Side-chain replacements in a nanobody against an Anaerobacillus amino acid decarboxylase

The target, which may be a single domain of the enzyme: MLDVKVQGTTAIIDVRENVLRGEHPKNEVLEYVKNAKEVTRFEIHLPLKGEPMVALLQSIGLDAYIEELGAEHFRIIAKK

The starting nanobody (VHH): QVQLVESGGGLVQAGGSLRLSCAASGSSISNSILGWYRQAPGKQRELVAAISSTLKTVYADSVKGRFTISRDNAKNTVYLQMNSLKPGDTAVYYCNLEDLGGSDIPYYWGQGTQVTVSS

The predicted pose of the binder on its target:
């Protein structure tokens, strides 16, 4: 299950515990992003460089990039 | 090429203890999530415990309080201390490495070590 927190029109999705458990919720994140009509900005927190997820978000029309925030902590910012 | 070799399995009486080790070669484990999984006959492989590069841990509910995962990056090794063993812990135990340095999450498996808990 995805950990999603919504603050205004920003959704914060943190999958770091999912990956620690050996879960790879790429499809679940993508489905959330496609269906979140009132969200304009997504933050996706990952334990690794998520270049494939950035590419997927770009392929559905979002302006997406990734930042390293610290040890085992990256954040994708994706905007409609 | 990353290789993982498990050791420390065996036959033990219920209530006993075992310590599993998994030695990695071909890459440092320092940027990796390490895990122990198990598979009993006729069942799907299940997560037992995992430990991140920042030492965050998760455990299956069935082993909490009895099992402890730890890592020693200097020895390139992950451990599973298994206490208060039960017959239901009988399984082949597999070491897993998730490489956080790649663009996907490539992961590697050891060959497995048998743990048998007699009643």
């Amino acid at each position: 299950m995805l950990d999603v927190k919504v603050q205004g029109t920003t959704a914060i999705i943190d999958v770091r515990e999912n990956v620690l458990r050996g879960e790879h919720p790429k499809n679940e994140v993508l489905e959330y992003v496609k269906n979140a009509k009132e969200v304009t900005r997504f933050e996706i927190h990952l334990p690794l460089k998520g270049e494939p997820m950035v590419a997927l978000l770009q392929s559905i029309g979002l302006d997406a990039y990734i930042e390293e925030l610290g040890a085992e902590h990256f954040r994708i910012i994706a905007k409609k | 090429q990353v290789q993982l070799v498990e050791s420390g399995g065996g036959l033990v009486q219920a209530g006993g203890s075992l310590r599993l080790s998994c030695a990695a070669s071909g890459s440092s484990i320092s940027n990796s999530i390490l895990g122990w999984y198990r598979q009993a006959p006729g069942k799907q492989r299940e997560l037992v415990a995992a430990i991140s590069s920042t030492l965050k841990t998760v455990y299956a509910d069935s082993v909490k309080g009895r099992f402890t995962i730890s890592r020693d990056n200097a020895k390139n090794t992950v451990y599973l201390q298994m206490n208060s063993l039960k017959p239901g812990d009988t399984a082949v135990y597999y070491c897993n490495l998730e490489d956080l340095g790649g663009s996907d999450i490539p992961y590697y498996w050891g060959q497995g070590t048998q743990v048998t808990v007699s009643s």

The site combines target residues in helices (Glu17, Val19, Leu20, Arg21, Glu51, Pro52) and loops (Gly22, His24, Pro47 to Gly50, Ala71, Glu72). The nanobody's CDR2 lies along Leu20, Arg21, Ala71 and Glu72, while CDR3 reaches Val19, His24, Leu48, Pro52 and Glu72. Numbering is sequential along each chain, with no antibody scheme. Every structure and outcome here is computed, and none has been measured.

Replacements are always in the nanobody, and the residues they contact are the target's unless stated otherwise. Each round is compared with the baseline, the best design so far.

Round 1 tries p.Ile105Trp in CDR3, where the isoleucine rests against Val19, His24 and Leu48. Predicted affinity decreases. Tryptophan keeps all three partners and the nanobody's Ser52 gains a hydrogen bond to Glu72, but its Ser103 leaves Pro52. The large ring may be nudging the loop out of place.

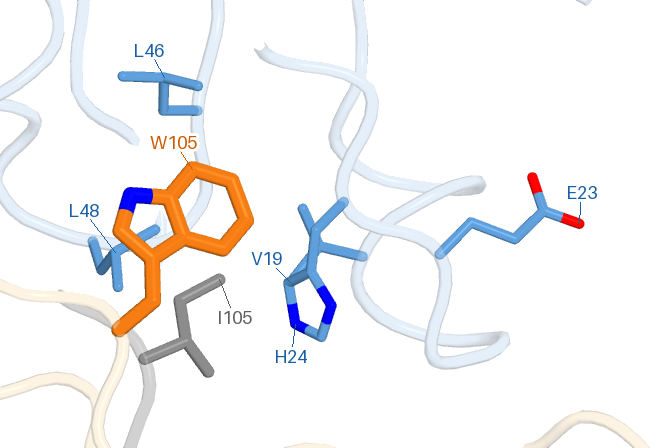
p.Ile105Trp near target Val19, His24 and Leu48, with the old side chain gray, the new one orange and target residues blue. Only one of the repeated predictions is pictured each time, with dashes for its possible hydrogen bonds; only those that persist from model to model count as bonds in the text.

Round 2 combines p.Ser52Val and p.Ser53Lys in CDR2 with p.Ile105Thr. Ser52 only grazes Leu20 and Glu72, Ser53 hydrogen-bonds to Glu72 through both side chain and backbone, and Ile105 sits as before. The set is predicted to be very harmful, and no reliable binding pose emerges. Losing the Ser53 hydroxyl is one plausible cause, but the three effects cannot be separated.

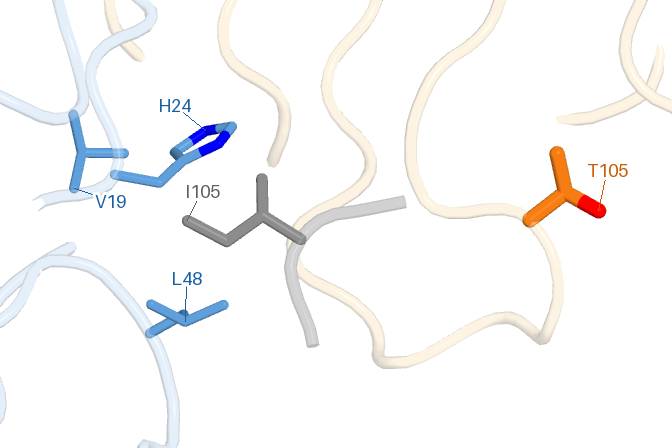
p.Ile105Thr laid onto the baseline pose, with target Val19, His24 and Leu48.

Round 3 makes p.Ala50Ser in CDR2, where the alanine methyl meets Leu20. The modelled interface deteriorates. Serine hydrogen-bonds to the Leu20 backbone, the nanobody's Ser52 bonds to Glu72, and its Glu98 settles against His24. However, Ile105 loses Val19 and Leu48, and Ser103 loses Pro52. The added polar contacts apparently do not pay for the lost nonpolar packing.

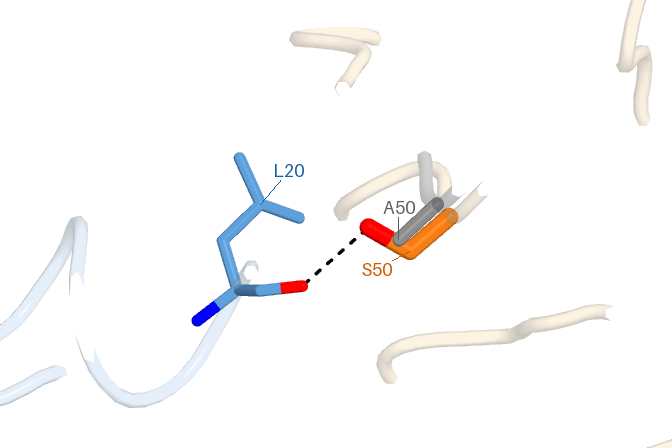
p.Ala50Ser beside target Leu20.

Round 4 brings p.Tyr107Gln to a CDR3 position that leans on His24. Predicted affinity rises, and Gln107 enters the baseline. Glutamine leans on the same histidine, so the contacts do not explain the gain, though an aromatic ring seems unnecessary here.

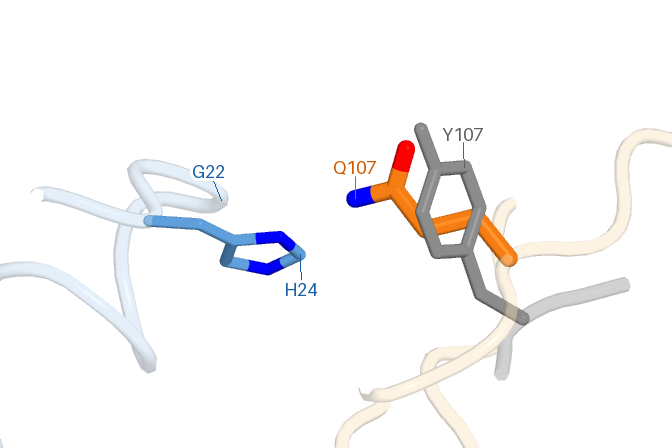
p.Tyr107Gln with target Gly22 and His24.

Round 5 tests p.Ser53Arg, p.Thr54Gly and p.Leu100Met. Ser53 bonds to Glu72, its neighbour Thr54 touches Ala71, and Leu100 in CDR3 contacts Leu48 and Glu72. Predicted affinity falls sharply. Arg53 bonds to the Ala71 backbone and lies against Glu72, and both it and Gly54 make backbone hydrogen bonds to Glu72. Met100 keeps only Leu48, while the nanobody's Ile105 loses Val19 and Gln107 loses His24. Looser CDR3 packing may contribute, and a positive charge beside Glu72 does not rescue this combination.

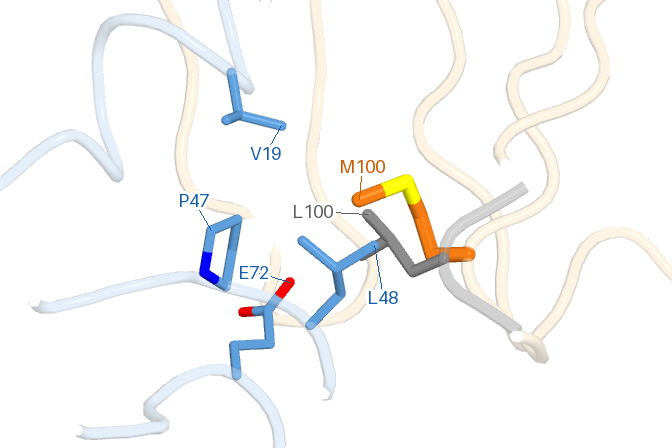
p.Leu100Met among target Val19, Pro47, Leu48 and Glu72.

In round 6 the replacements are p.Thr54Ser, p.Ser103Asn and p.Ile105Tyr. The old residues touch, respectively, Ala71, Pro52 and the Val19, His24 and Leu48 patch. Together the changes are predicted to be severely damaging. Ser54 finds a hydrogen bond to Glu72, but Asn103 has no lasting partner, Tyr105 holds only Leu48, and the nanobody's Gln107 slips off His24. Much of CDR3's grip is gone, which probably outweighs the new bond.

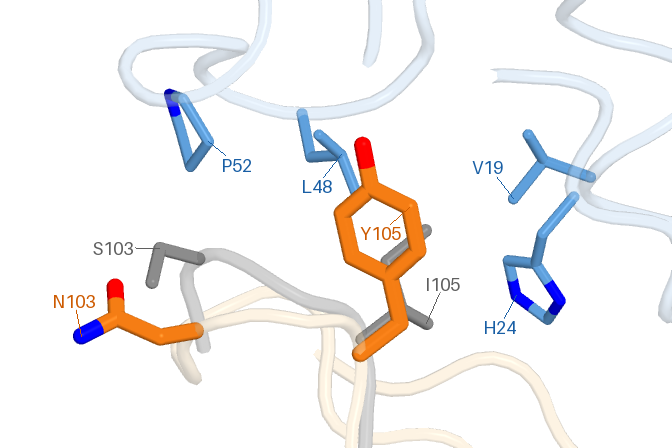
p.Ile105Tyr and p.Ser103Asn with target Val19, His24, Leu48 and Pro52.

Round 7 applies p.Ile105Phe alone, at the position facing Val19, His24 and Leu48. This is predicted to be harmful. Phenylalanine reaches all three, yet the nanobody's Gln107 loses His24. As with tryptophan, a ring seems to fit only at the expense of a neighbouring contact.

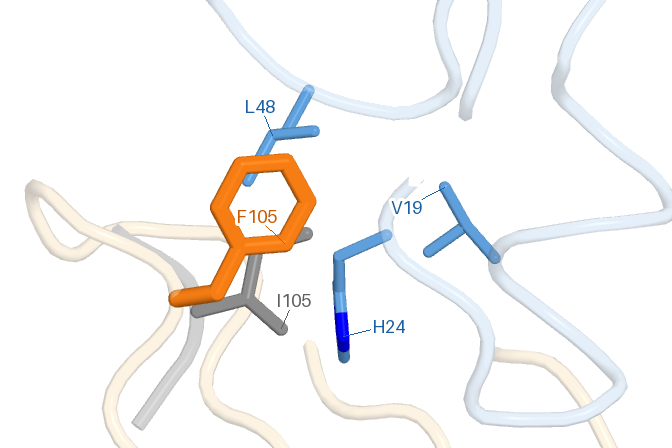
p.Ile105Phe facing target Val19, His24 and Leu48.

Round 8 introduces p.Ser52Lys, replacing the serine that brushes Leu20 and Glu72. Predicted affinity decreases steeply, and the nanobody can no longer be placed with confidence. Lysine might look like a partner for Glu72, but there is probably too little room. A residue that makes little contact can still need to be small.

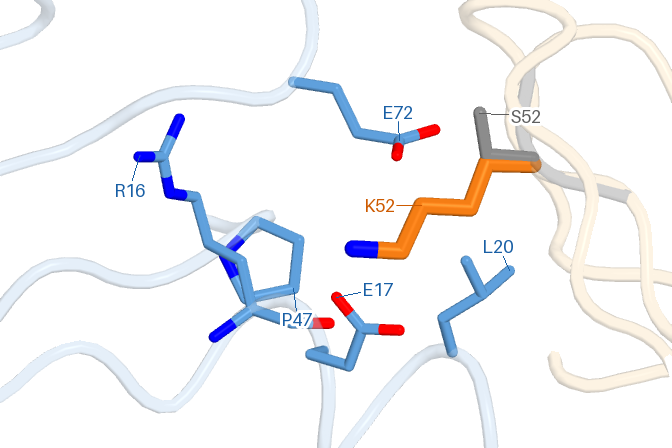
p.Ser52Lys laid onto the baseline pose, with target Arg16, Glu17, Leu20, Pro47 and Glu72.

Round 9 moves to CDR1 with p.Ile33Thr, where the isoleucine covers Val19 and Leu20. The modelled interface deteriorates badly, leaving no dependable pose. Threonine keeps the branched shape but is shorter and carries a hydroxyl, likely a poor match for two hydrocarbon side chains.

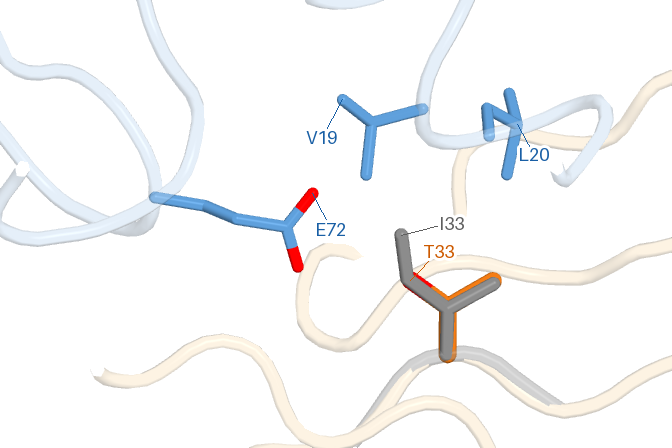
p.Ile33Thr laid onto the baseline pose, with target Val19, Leu20 and Glu72.

Round 10 tries p.Tyr59Leu at a CDR2 position in only marginal contact with Arg21. It is predicted to be harmless but brings no clear gain, so the baseline keeps tyrosine. Leucine makes no stable contact, suggesting that this position contributes little.

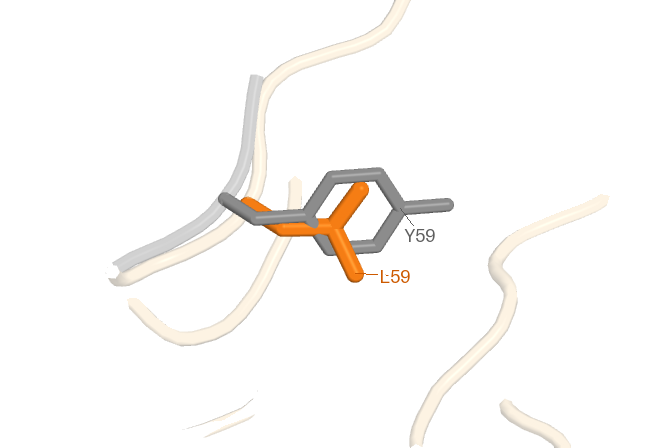
p.Tyr59Leu, with no target residue close enough to draw.

Round 11 groups p.Ile51Gly, p.Ser53Val and p.Ser103Met. Ile51 in CDR2 hardly reaches Leu20, Ser53 bonds to Glu72, and Ser103 rests on Pro52. Predicted affinity falls a long way, and no convincing pose is found. Glycine could loosen CDR2 and valine cannot supply serine's side-chain hydrogen bond, but the blame cannot be assigned.

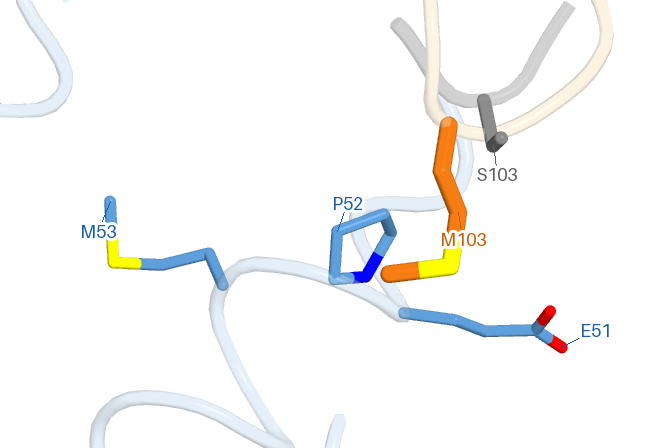
p.Ser103Met laid onto the baseline pose, with target Glu51, Pro52 and Met53.

Round 12 makes p.Ala50Tyr, at the alanine against Leu20. The replacement is predicted to be highly damaging, with the binding pose left unresolved. Tyrosine probably cannot fit in the space of a methyl group. Taken with the serine result, this suggests a position that should be both small and nonpolar.

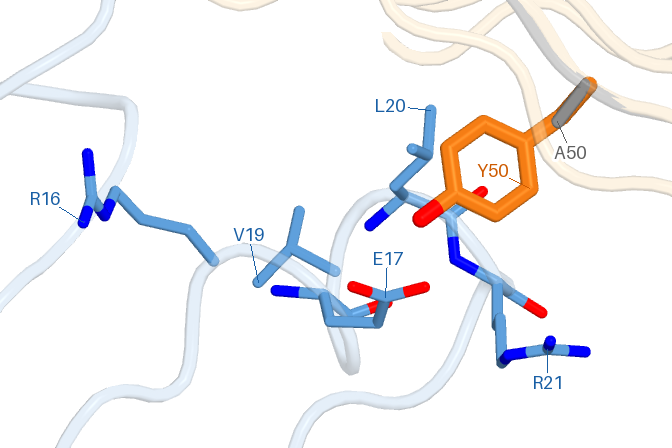
p.Ala50Tyr laid onto the baseline pose, with target Arg16, Glu17, Val19, Leu20 and Arg21.

Round 13 reverses a CDR3 charge with p.Glu98Arg, where the glutamate hydrogen-bonds to His24. Predicted affinity is about unchanged, and glutamate stays in the baseline. Arginine bonds instead to the backbone of Val19 and Leu20. Meanwhile the nanobody's Lys56 leaves Leu20 and ends up near the like-charged Arg16, and Ile105 loses Val19 and His24. Gains and losses seem to cancel, and a negative charge is apparently not required here.

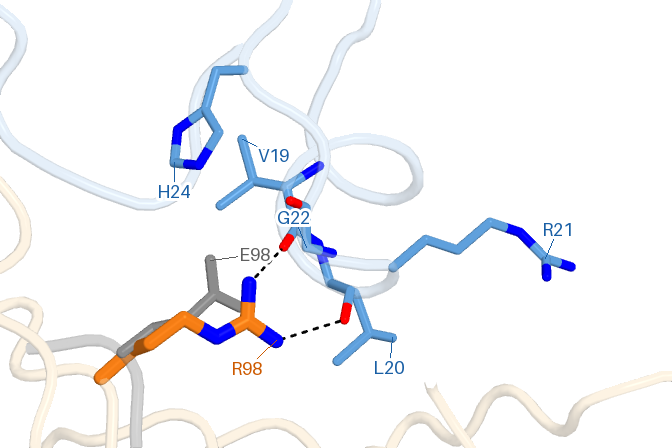
p.Glu98Arg with target Val19, Leu20, Arg21, Gly22 and His24.

Round 14 isolates p.Ile105Thr, again at the contact with Val19, His24 and Leu48. Predicted affinity decreases. Threonine retains only Leu48, and although the nanobody's Val58 picks up Glu17, its Leu100 loses Leu48 and Gln107 loses His24. The smaller, more polar side chain probably underfills the patch. This drop is milder than that of round 2, implying that the CDR2 replacements added harm there.

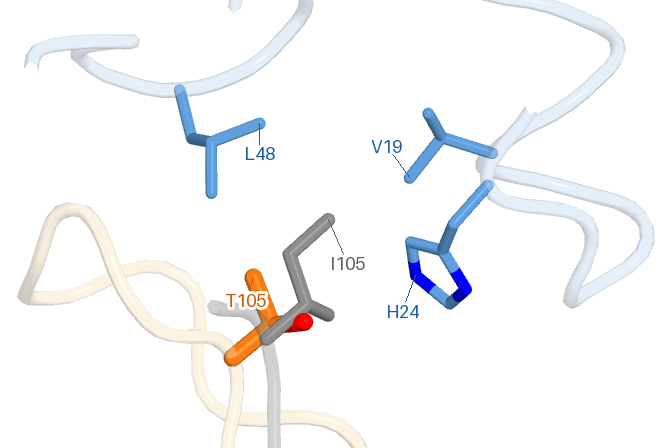
p.Ile105Thr near target Val19, His24 and Leu48.

Round 15 tests p.Pro106Glu, at a CDR3 proline with no persistent target contact. It is predicted to be helpful, and Glu106 joins Gln107 in the baseline. The glutamate has no steady partner either, so contacts offer no explanation. A change in loop flexibility or overall charge is possible.

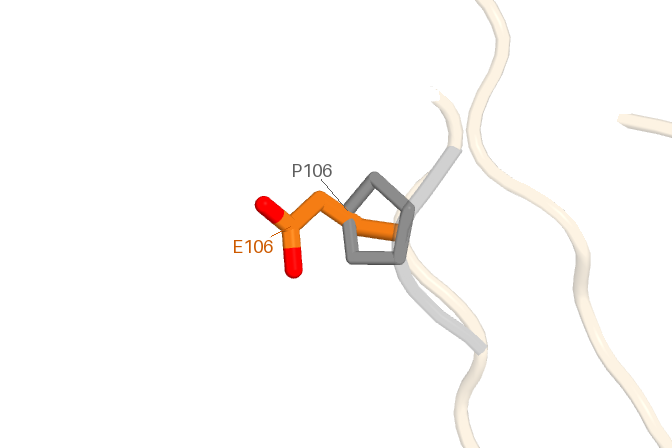
p.Pro106Glu, with no target residue near enough to show.

Round 16 combines p.Ser28Thr, p.Thr54Val and p.Glu98Gln. Ser28 in CDR1 has no regular contact, Thr54 touches Ala71, and Glu98 bonds to His24. The modelled interface improves, and all three are carried forward. Thr28 still has no partner, Val54 packs against both Ala71 and Glu72, and Gln98 keeps the His24 bond while adding one to the Val19 backbone. The nanobody's Ser52 also bonds to Glu72, though Ile105 loses His24. An amide can donate a hydrogen bond to a backbone carbonyl, which a carboxylate cannot, but no single replacement can be credited.

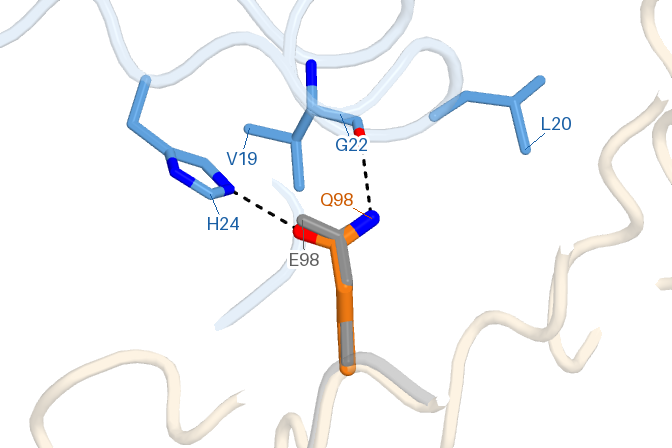
p.Glu98Gln with target Val19, Leu20, Gly22 and His24.

Round 17 applies p.Gln98Asn, p.Ser103Thr and p.Ile105Leu. Gln98 bonds to Val19 and His24, Ser103 meets Pro52, and Ile105 now contacts Val19 and Leu48. Predicted affinity falls. Leu105 keeps both partners, but Asn98 merely brushes His24, and Thr103 only skims Lys49, Glu51 and Pro52. Asparagine may be one carbon too short to make glutamine's bonds, although that effect is not isolated.

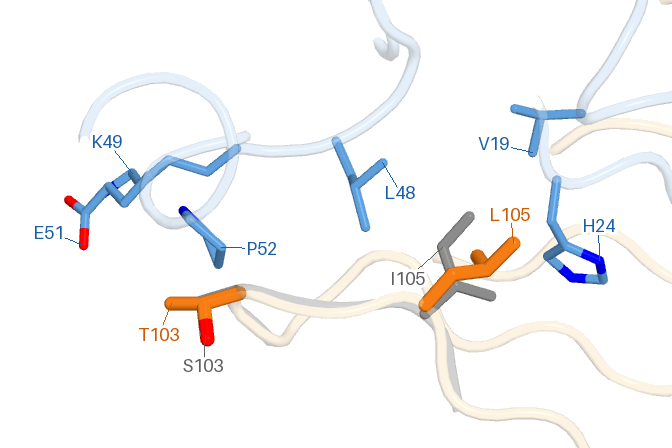
p.Ser103Thr and p.Ile105Leu with target Val19, His24, Leu48, Lys49, Glu51 and Pro52.

Round 18 makes p.Leu100Pro, where the leucine now spans Pro47, Leu48 and Glu72. This is predicted to be very harmful. Proline holds only Leu48, and the nanobody's Ile33 shifts from Val19 toward Pro47 and Leu48. Proline likely lacks the reach for this surface and may also distort CDR3.

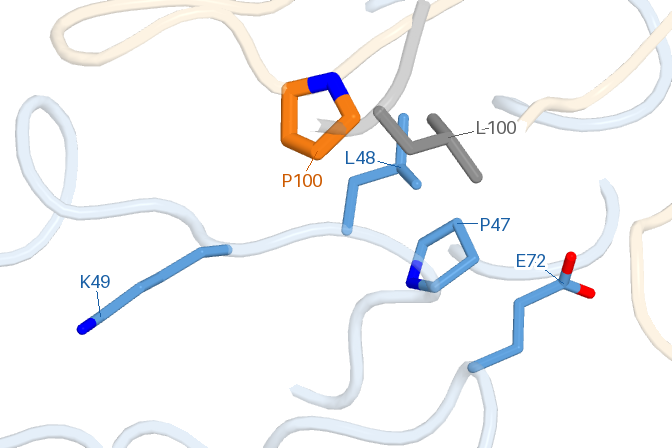
p.Leu100Pro with target Pro47, Leu48, Lys49 and Glu72.

Round 19 tries p.Ile51Leu, p.Val54Leu and p.Leu100Phe. Ile51 grazes Leu20, Val54 touches Ala71 and Glu72, and Leu100 lies across Pro47, Leu48 and Glu72. Predicted affinity decreases greatly. The two new leucines keep their predecessors' contacts, while Phe100 retains Pro47 and Leu48 but trades Glu72 for Val19. The nanobody's Asp104 gains Pro52, and its Ser52 loses the bond to Glu72. Extra bulk may disturb the fit around Glu72, though which replacement is responsible remains open.

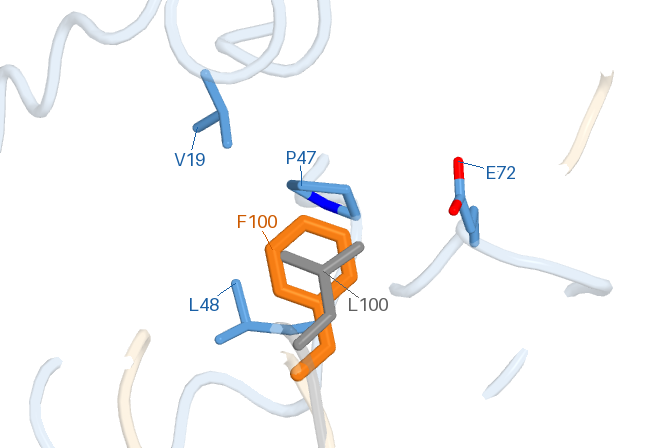
p.Leu100Phe among target Val19, Pro47, Leu48 and Glu72.

The best design overall is the round 16 baseline, carrying p.Ser28Thr, p.Thr54Val, p.Glu98Gln, p.Pro106Glu and p.Tyr107Gln. Its predicted affinity is far above that of the start, and its interface is modelled with confidence.

Its sequence: QVQLVESGGGLVQAGGSLRLSCAASGSTISNSILGWYRQAPGKQRELVAAISSVLKTVYADSVKGRFTISRDNAKNTVYLQMNSLKPGDTAVYYCNLQDLGGSDIEQYWGQGTQVTVSS

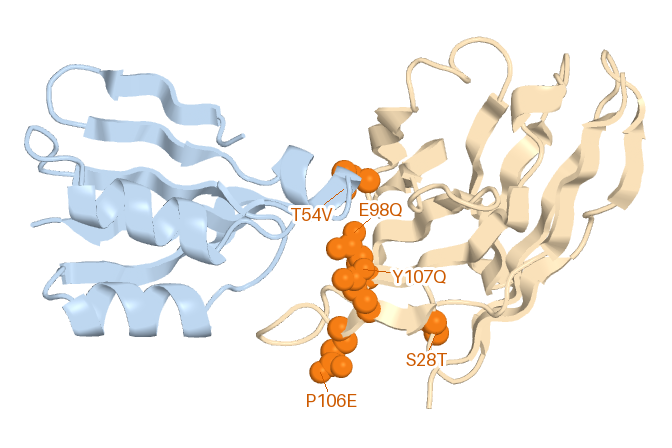
The whole final complex, with the target pale blue, the nanobody pale orange and side chains that differ from the start as orange spheres.

For this target, the predictions favor closely fitted aliphatic side chains over Val19, Leu20, Pro47 and Leu48. On the nanobody, that means Ile33, a small Ala50, Leu100 and Ile105, with Val58 alongside on Leu20 and Arg21. Around the target's Glu72 they favor small hydrogen-bonding serines at 52 and 53, with Val54 next door, although 53 and 54 were only varied in combinations. Near His24, glutamine is favored at 107, and at 98 as part of a group. Glutamate is preferred to proline at 106 for no evident contact reason.

The final model also has the nanobody's Ser103 on Pro52, Lys56 against Leu20 and in a salt bridge with Glu17, and framework Tyr37 and Leu47 on the backbone and side of Arg21, respectively. The predictions argue against bulk at 50 or 52, hydroxyls at 33, 50 or 105, aromatic rings at 105, proline at 100, and adding a hydrogen bond at the cost of nonpolar packing.